# Nanobody replacements against an RNA polymerase subunit

The target is a DNA-directed RNA polymerase subunit from Eumetazoa, possibly one domain of it. The binder is a nanobody, and both chains are numbered sequentially from their first residue.

Target sequence: MFYHISLEHEILLHPRYFGPNLLNTVKQKLFTEVEGTCTGKYGFVIAVTTIDNIGAGVIQPGRGFVLYPVKYKAIVFRPFKGEVVDAVVTQVNKVGLFTEIGPMSCFISRHFISYVVFFENSNPPCYKTVDEDIVIQQDDEIRLKIVGTRVDKNDIFAIGSLMDDYLGLVS

Starting nanobody, the first baseline: EVQLVESGGGVVQPGGSLRLSCVASRISLRRYVMAWYRQTPGNQRDWLATIFSNGRTSYADSVKGRFTVSRDNAKNTVYLQMNSLRPEDTALYYCRDLNRNYWGQGTLVTVSS

All structures and binding outcomes described here are computed predictions; none has been measured.

## Threonine 50 to tyrosine

What verdict would you give threonine 50 to tyrosine, in the binder's CDR2, for binding the target?

Prediction: Unfavourable; binding goes down by a large margin, and the baseline stays as it is. In the baseline, Thr50 makes a small contact with the target's Ile75. The tyrosine mutant has no pose that can be trusted, so its new contacts are unknown. A likely reason is size: tyrosine is far bulkier than threonine and may not fit where the smaller side chain sits.

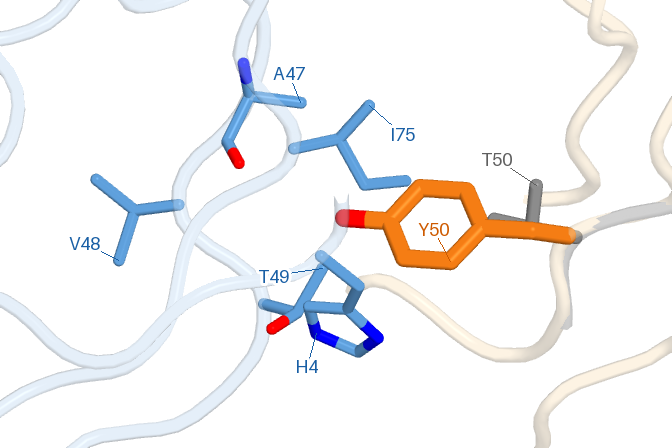
Threonine 50 to tyrosine, laid onto the earlier design's pose, with the old side chain gray, the new one orange and target residues His4, Ala47, Val48, Thr49 and Ile75 blue. The close-ups each come from a single predicted structure, whose polar contacts are dashed; the text follows the consensus of the predictions, so the two can differ.

## Arginine 96 to lysine

Assess whether the arginine 96 to lysine mutant, changed at the start of the binder's CDR3, is likely to gain or lose affinity for the target.

Prediction: Likely to lose affinity, and heavily; the baseline is kept. The side chain of Arg96 hydrogen-bonds to the backbone of the target's Ile46. With lysine, the model no longer settles on a reliable placement. Both side chains are positively charged, so charge alone is probably not what matters here; lysine's different end group may be a poor substitute in that hydrogen bond.

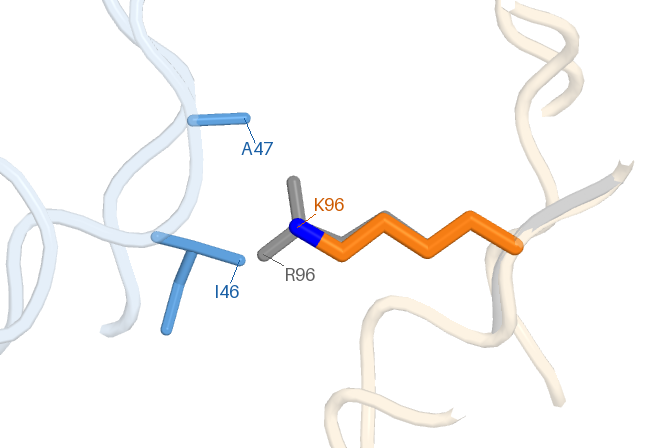
Arginine 96 to lysine, laid onto the earlier design's pose, with target residues Ile46 and Ala47.

## Valine 33 to alanine

My supervisor asked me to check this, so I would be grateful for your help: is the valine 33 to alanine version, altered in CDR1, a better binder than the baseline?

Prediction: No, it's a much poorer binder, and the replacement is not carried forward. Val33 rests against the target's Phe2, one nonpolar side chain on another. Alanine is also nonpolar but smaller, and its mutant yields no dependable pose. The inference is that alanine offers Phe2 too little surface.

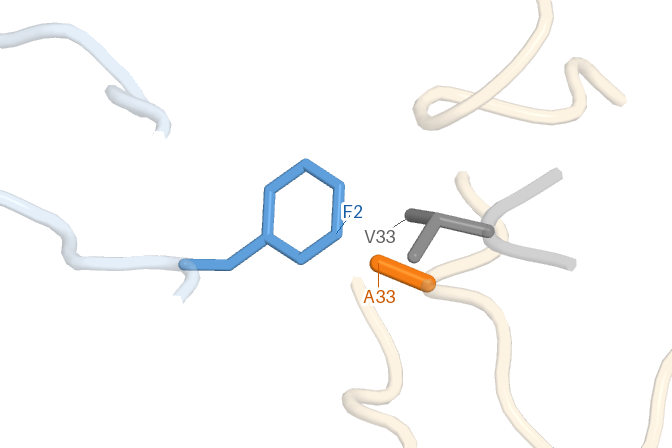
Valine 33 to alanine, with target residue Phe2.

## Arginine 100 to methionine

What is the net effect on binding when the baseline is altered to give the arginine 100 to methionine mutant, in CDR3?

Prediction: No net effect to speak of, so the baseline keeps its arginine. Arg100 only grazes the target's Val88, and Met100 only grazes the target's Gly102 instead. One marginal contact replaces another. The loss of a positive charge seems to cost little, presumably because this side chain contributes little in either form.

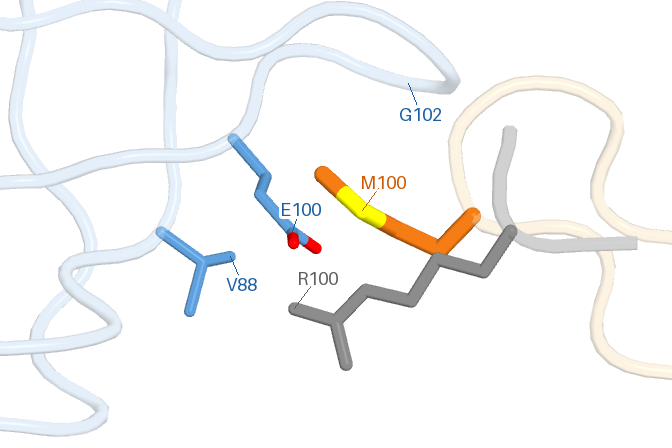
Arginine 100 to methionine, with target residues Val88, Glu100 and Gly102.

## Leucine 98 to phenylalanine

Relative to the baseline, would leucine 98 to phenylalanine, in CDR3, be expected to raise or lower binding to the target?

Prediction: Raise it, most likely, by a clear step; this mutant becomes the new baseline. Leu98 already sits against the target's Ile46 and Ile75. Phe98 keeps both and adds Phe2 and Ala47, while the binder's Thr50 loses its contact with Ile75. A larger, aromatic side chain probably covers more of this nonpolar patch, enough to outweigh the contact lost at Thr50.

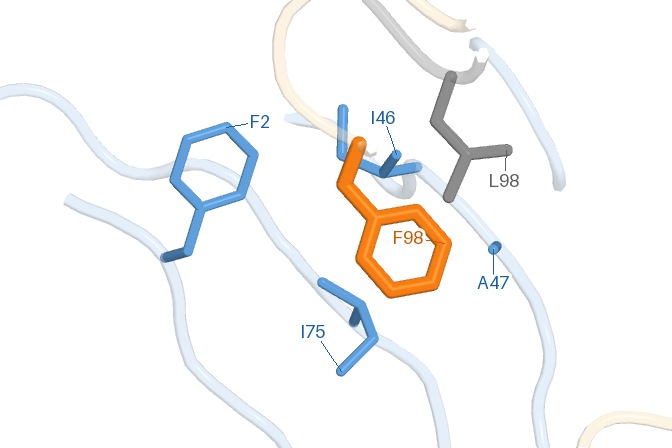
Leucine 98 to phenylalanine, with target residues Phe2, Ile46, Ala47 and Ile75.

## Asparagine 101 to glutamine

What verdict would you give asparagine 101 to glutamine, late in CDR3, for binding the target?

Prediction: Neutral; binding is about flat, and the baseline is unchanged. Asn101 has no lasting contact with the target, and the longer Gln101 just reaches Ile46. Elsewhere, the binder's Asp46 loses a salt bridge with the target's Lys27. The small gain and the loss may offset each other, though the contacts alone cannot settle that.

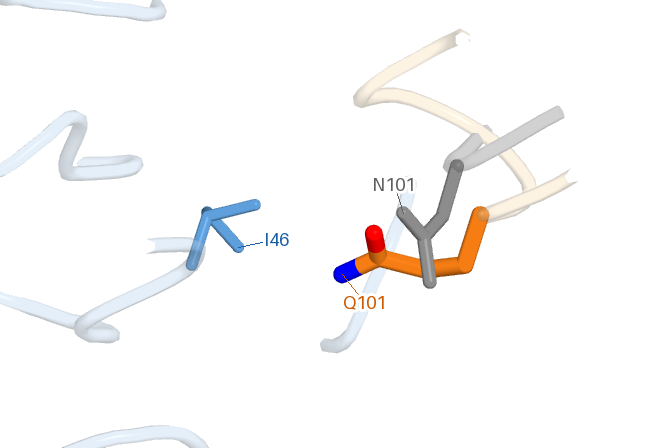
Asparagine 101 to glutamine, with target residue Ile46.

## Arginine 30 to serine

Assess whether the arginine 30 to serine mutant, in CDR1, is likely to gain or lose affinity for the target.

Prediction: Likely to gain affinity, by a clear step, so serine is carried forward in the new baseline. Neither Arg30 nor Ser30 holds a steady contact with the target. The visible change is next door, where the side chain of the binder's Arg31 gains a hydrogen bond to the backbone of the target's Val84. That may account for part of the gain, but nothing at position 30 itself explains it.

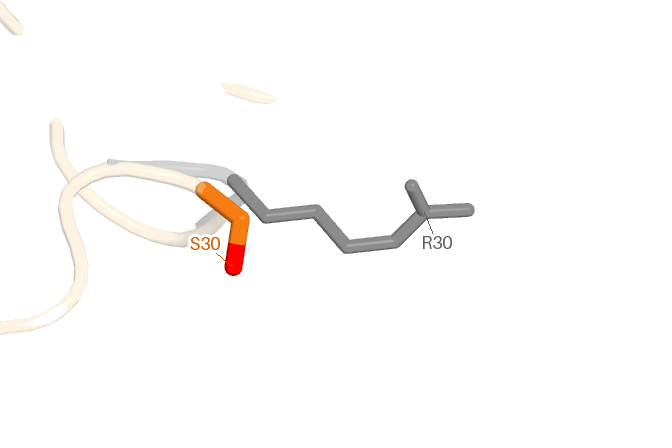
Arginine 30 to serine, with no target residue close enough to be drawn.

## Phenylalanine 98 to tyrosine

My supervisor asked me to check this, so I would be grateful for your help: is the phenylalanine 98 to tyrosine version, in CDR3, a better binder than the baseline?

Prediction: No, they're on par, and phenylalanine stays. Both side chains lie against the target's Phe2, Ile46, Ala47 and Ile75. Tyrosine keeps the aromatic ring and adds a hydroxyl group, which appears neither to help nor to disturb the contact.

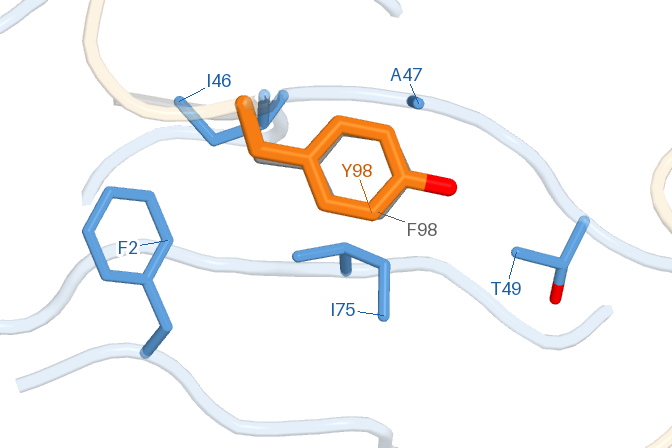
Phenylalanine 98 to tyrosine, with target residues Phe2, Ile46, Ala47, Thr49 and Ile75.

## Asparagine 99 to aspartate

What is the net effect on binding when the baseline is altered to give the asparagine 99 to aspartate mutant, in CDR3?

Prediction: A large net loss in binding; the baseline keeps asparagine. Asn99 sits against the target's Phe2. Aspartate is nearly the same size but negatively charged, and its mutant has no believable pose. Since size barely changes, the added charge beside a nonpolar ring is the likelier problem.

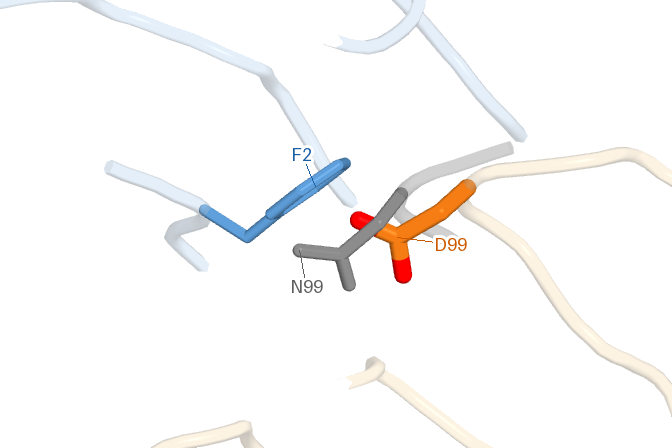
Asparagine 99 to aspartate, with target residue Phe2.

## Phenylalanine 98 to valine

Relative to the baseline, would phenylalanine 98 to valine, in CDR3, be expected to raise or lower binding to the target?

Prediction: Lower it, most likely, and by a lot; phenylalanine remains. Phe98 spans the target's Phe2, Ile46, Ala47 and Ile75, whereas the model cannot place the valine mutant with confidence. Valine is nonpolar too, but much smaller, so it probably cannot cover the same patch.

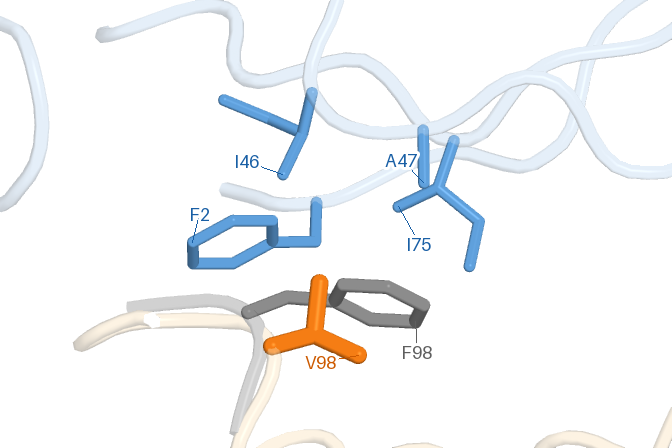
Phenylalanine 98 to valine, with target residues Phe2, Ile46, Ala47 and Ile75.

## Phenylalanine 52 to leucine

What verdict would you give phenylalanine 52 to leucine, in CDR2, for binding the target?

Prediction: Unfavourable; binding goes down sharply, and the baseline is unchanged. Phe52 lies against the target's Phe2, Tyr3 and His4, while Leu52 retains only a faint touch on Phe2. The binder's Arg31 also loses its salt bridge with the target's Asp86. New contacts from the binder's Ile27 to Glu141 and Thr50 to Ile75 do not make up for this. The smaller, nonaromatic leucine probably leaves much of the Phe2 to His4 stretch uncovered.

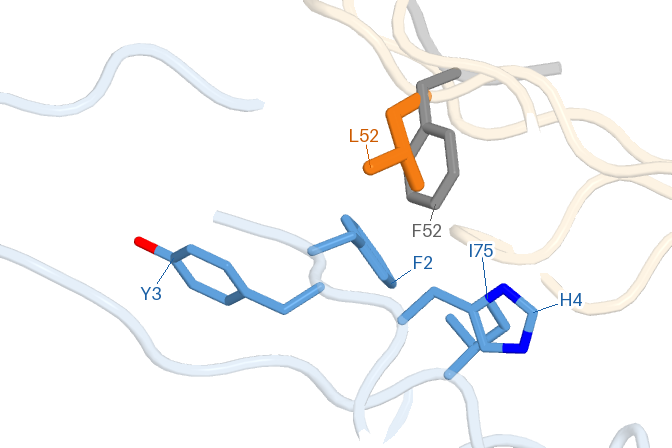
Phenylalanine 52 to leucine, with target residues Phe2, Tyr3, His4 and Ile75.

## Phenylalanine 98 to methionine

Assess whether the phenylalanine 98 to methionine mutant, in CDR3, is likely to gain or lose affinity for the target.

Prediction: Likely to lose affinity, by a large margin, so phenylalanine stays in the baseline. The aromatic contact with the target's Phe2, Ile46, Ala47 and Ile75 gives way to a mutant without a reliable pose. Methionine is nonpolar but has no ring, which may matter here. That is not the whole story, because the nonaromatic Leu98 did give a usable pose in the starting design.

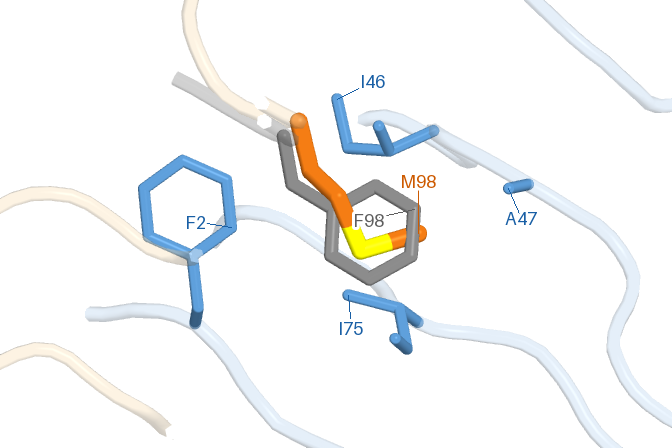
Phenylalanine 98 to methionine, with target residues Phe2, Ile46, Ala47 and Ile75.

## Serine 58 to aspartate

My supervisor asked me to check this, so I would be grateful for your help: is the serine 58 to aspartate version, at the end of CDR2, a better binder than the baseline?

Prediction: Yes, it's clearly the better binder, and it becomes the new baseline. Ser58 hydrogen-bonds to the target's His4. Asp58 keeps a hydrogen bond there and also lies against the histidine. The larger side chain probably makes fuller contact, and its negative charge may suit histidine, which can carry a positive one.

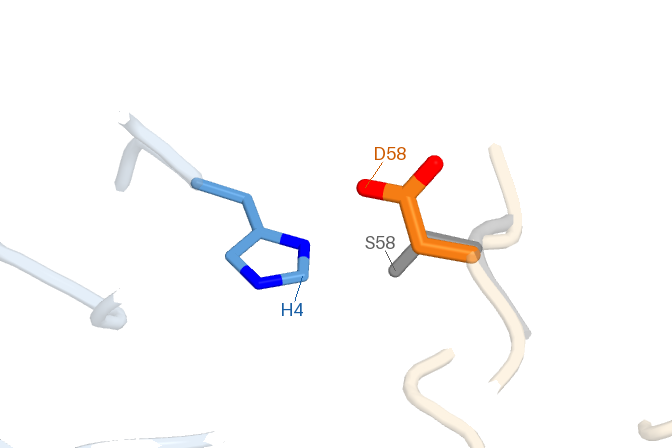
Serine 58 to aspartate, with target residue His4.

## Asparagine 101 to glutamine, on the current baseline

What is the net effect on binding when the baseline, now carrying Asp58, is altered to give the asparagine 101 to glutamine mutant, in CDR3?

Prediction: No net effect worth noting; asparagine is retained. As in the earlier background, Asn101 has no steady contact with the target and Gln101 only brushes Ile46. This time no other contact is lost. The extra reach seems to gain too little to matter.

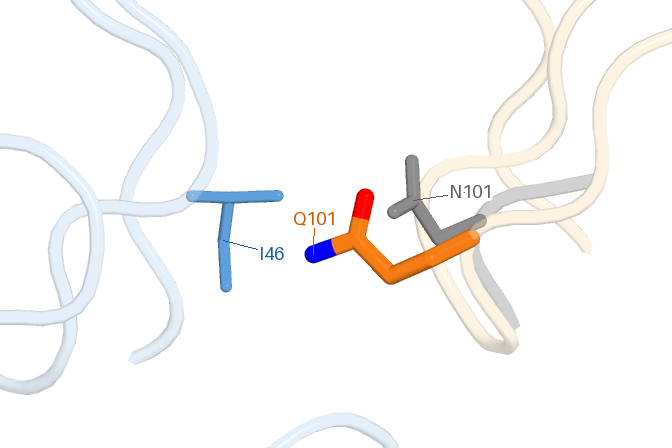
Asparagine 101 to glutamine, with target residue Ile46.

## Serine 28 to asparagine

Relative to the baseline, would serine 28 to asparagine, in CDR1, be expected to raise or lower binding to the target?

Prediction: Neither; it would likely leave binding about unchanged, and serine stays. Neither side chain has a steady contact with the target. Swapping one uncharged polar residue for another at a spot away from the interface would be expected to do little.

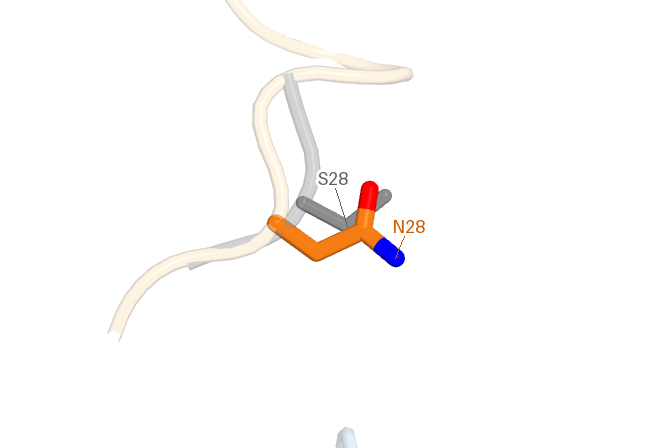
Serine 28 to asparagine, with no target residue close enough to be drawn.

## Arginine 56 to glutamine

What verdict would you give arginine 56 to glutamine, in CDR2, for binding the target?

Prediction: Neutral; binding is about flat, and the baseline keeps arginine. Arg56 has no steady contact with the target, and neither does Gln56. Removing the positive charge makes no clear difference, which suggests that the target hardly senses it here.

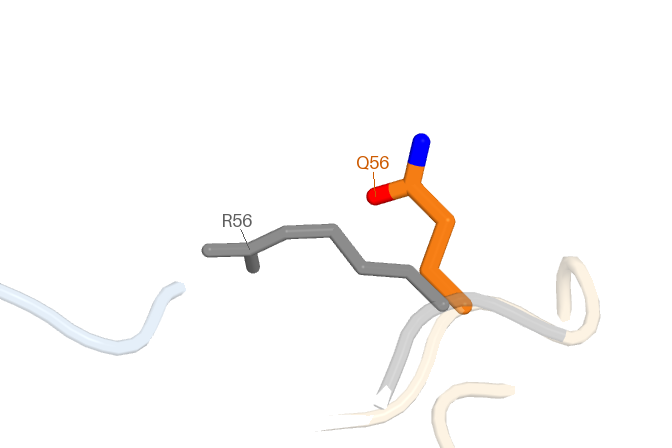
Arginine 56 to glutamine, with no target residue close enough to be drawn.

## The best design

The best design is the baseline carrying leucine 98 to phenylalanine, arginine 30 to serine and serine 58 to aspartate. Its predicted binding is far better than the starting nanobody's, and its modelled interface is confident.

Final nanobody: EVQLVESGGGVVQPGGSLRLSCVASRISLSRYVMAWYRQTPGNQRDWLATIFSNGRTDYADSVKGRFTVSRDNAKNTVYLQMNSLRPEDTALYYCRDFNRNYWGQGTLVTVSS

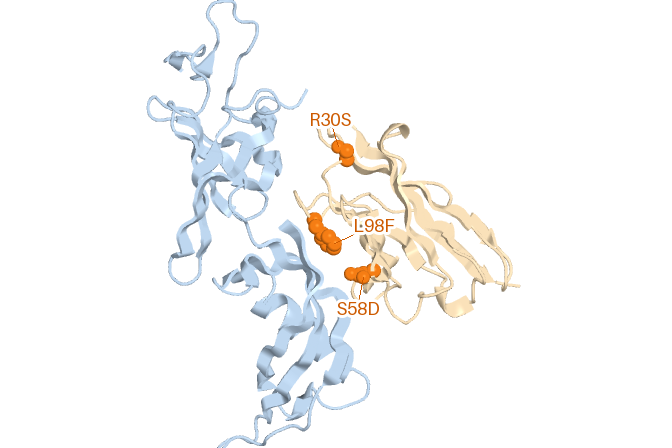
The whole final complex, with the target pale blue, the binder pale orange and the side chains that differ from the start shown as orange spheres.

## What this target wants from a binder

The predictions favor a binder that covers the target's nonpolar patch around Phe2, Ile46, Ala47 and Ile75. Position 98 is central: phenylalanine or tyrosine serves about equally well, leucine is weaker, and valine and methionine are best avoided. Around Phe2, the predictions favor keeping Val33, Phe52 and Asn99: alanine at 33 and leucine at 52 are probably too small, and aspartate at 99 brings an unwelcome charge.

Polar contacts matter at the edges. Arginine is favored over lysine at 96, where it reaches the backbone of Ile46, and aspartate over serine at 58, beside His4. A negative charge is thus predicted to help next to His4 but to hurt next to Phe2. At position 50, threonine is favored and bulky tyrosine is not.

Positions 28, 56, 100 and 101 tolerate the replacements tried, with little predicted gain. Serine is favored over arginine at 30, for reasons the contacts only partly suggest. In the final model, the binder's Trp47 also lies against the target's His4, Thr49 and Thr50, but no replacement tests it, so its importance remains open.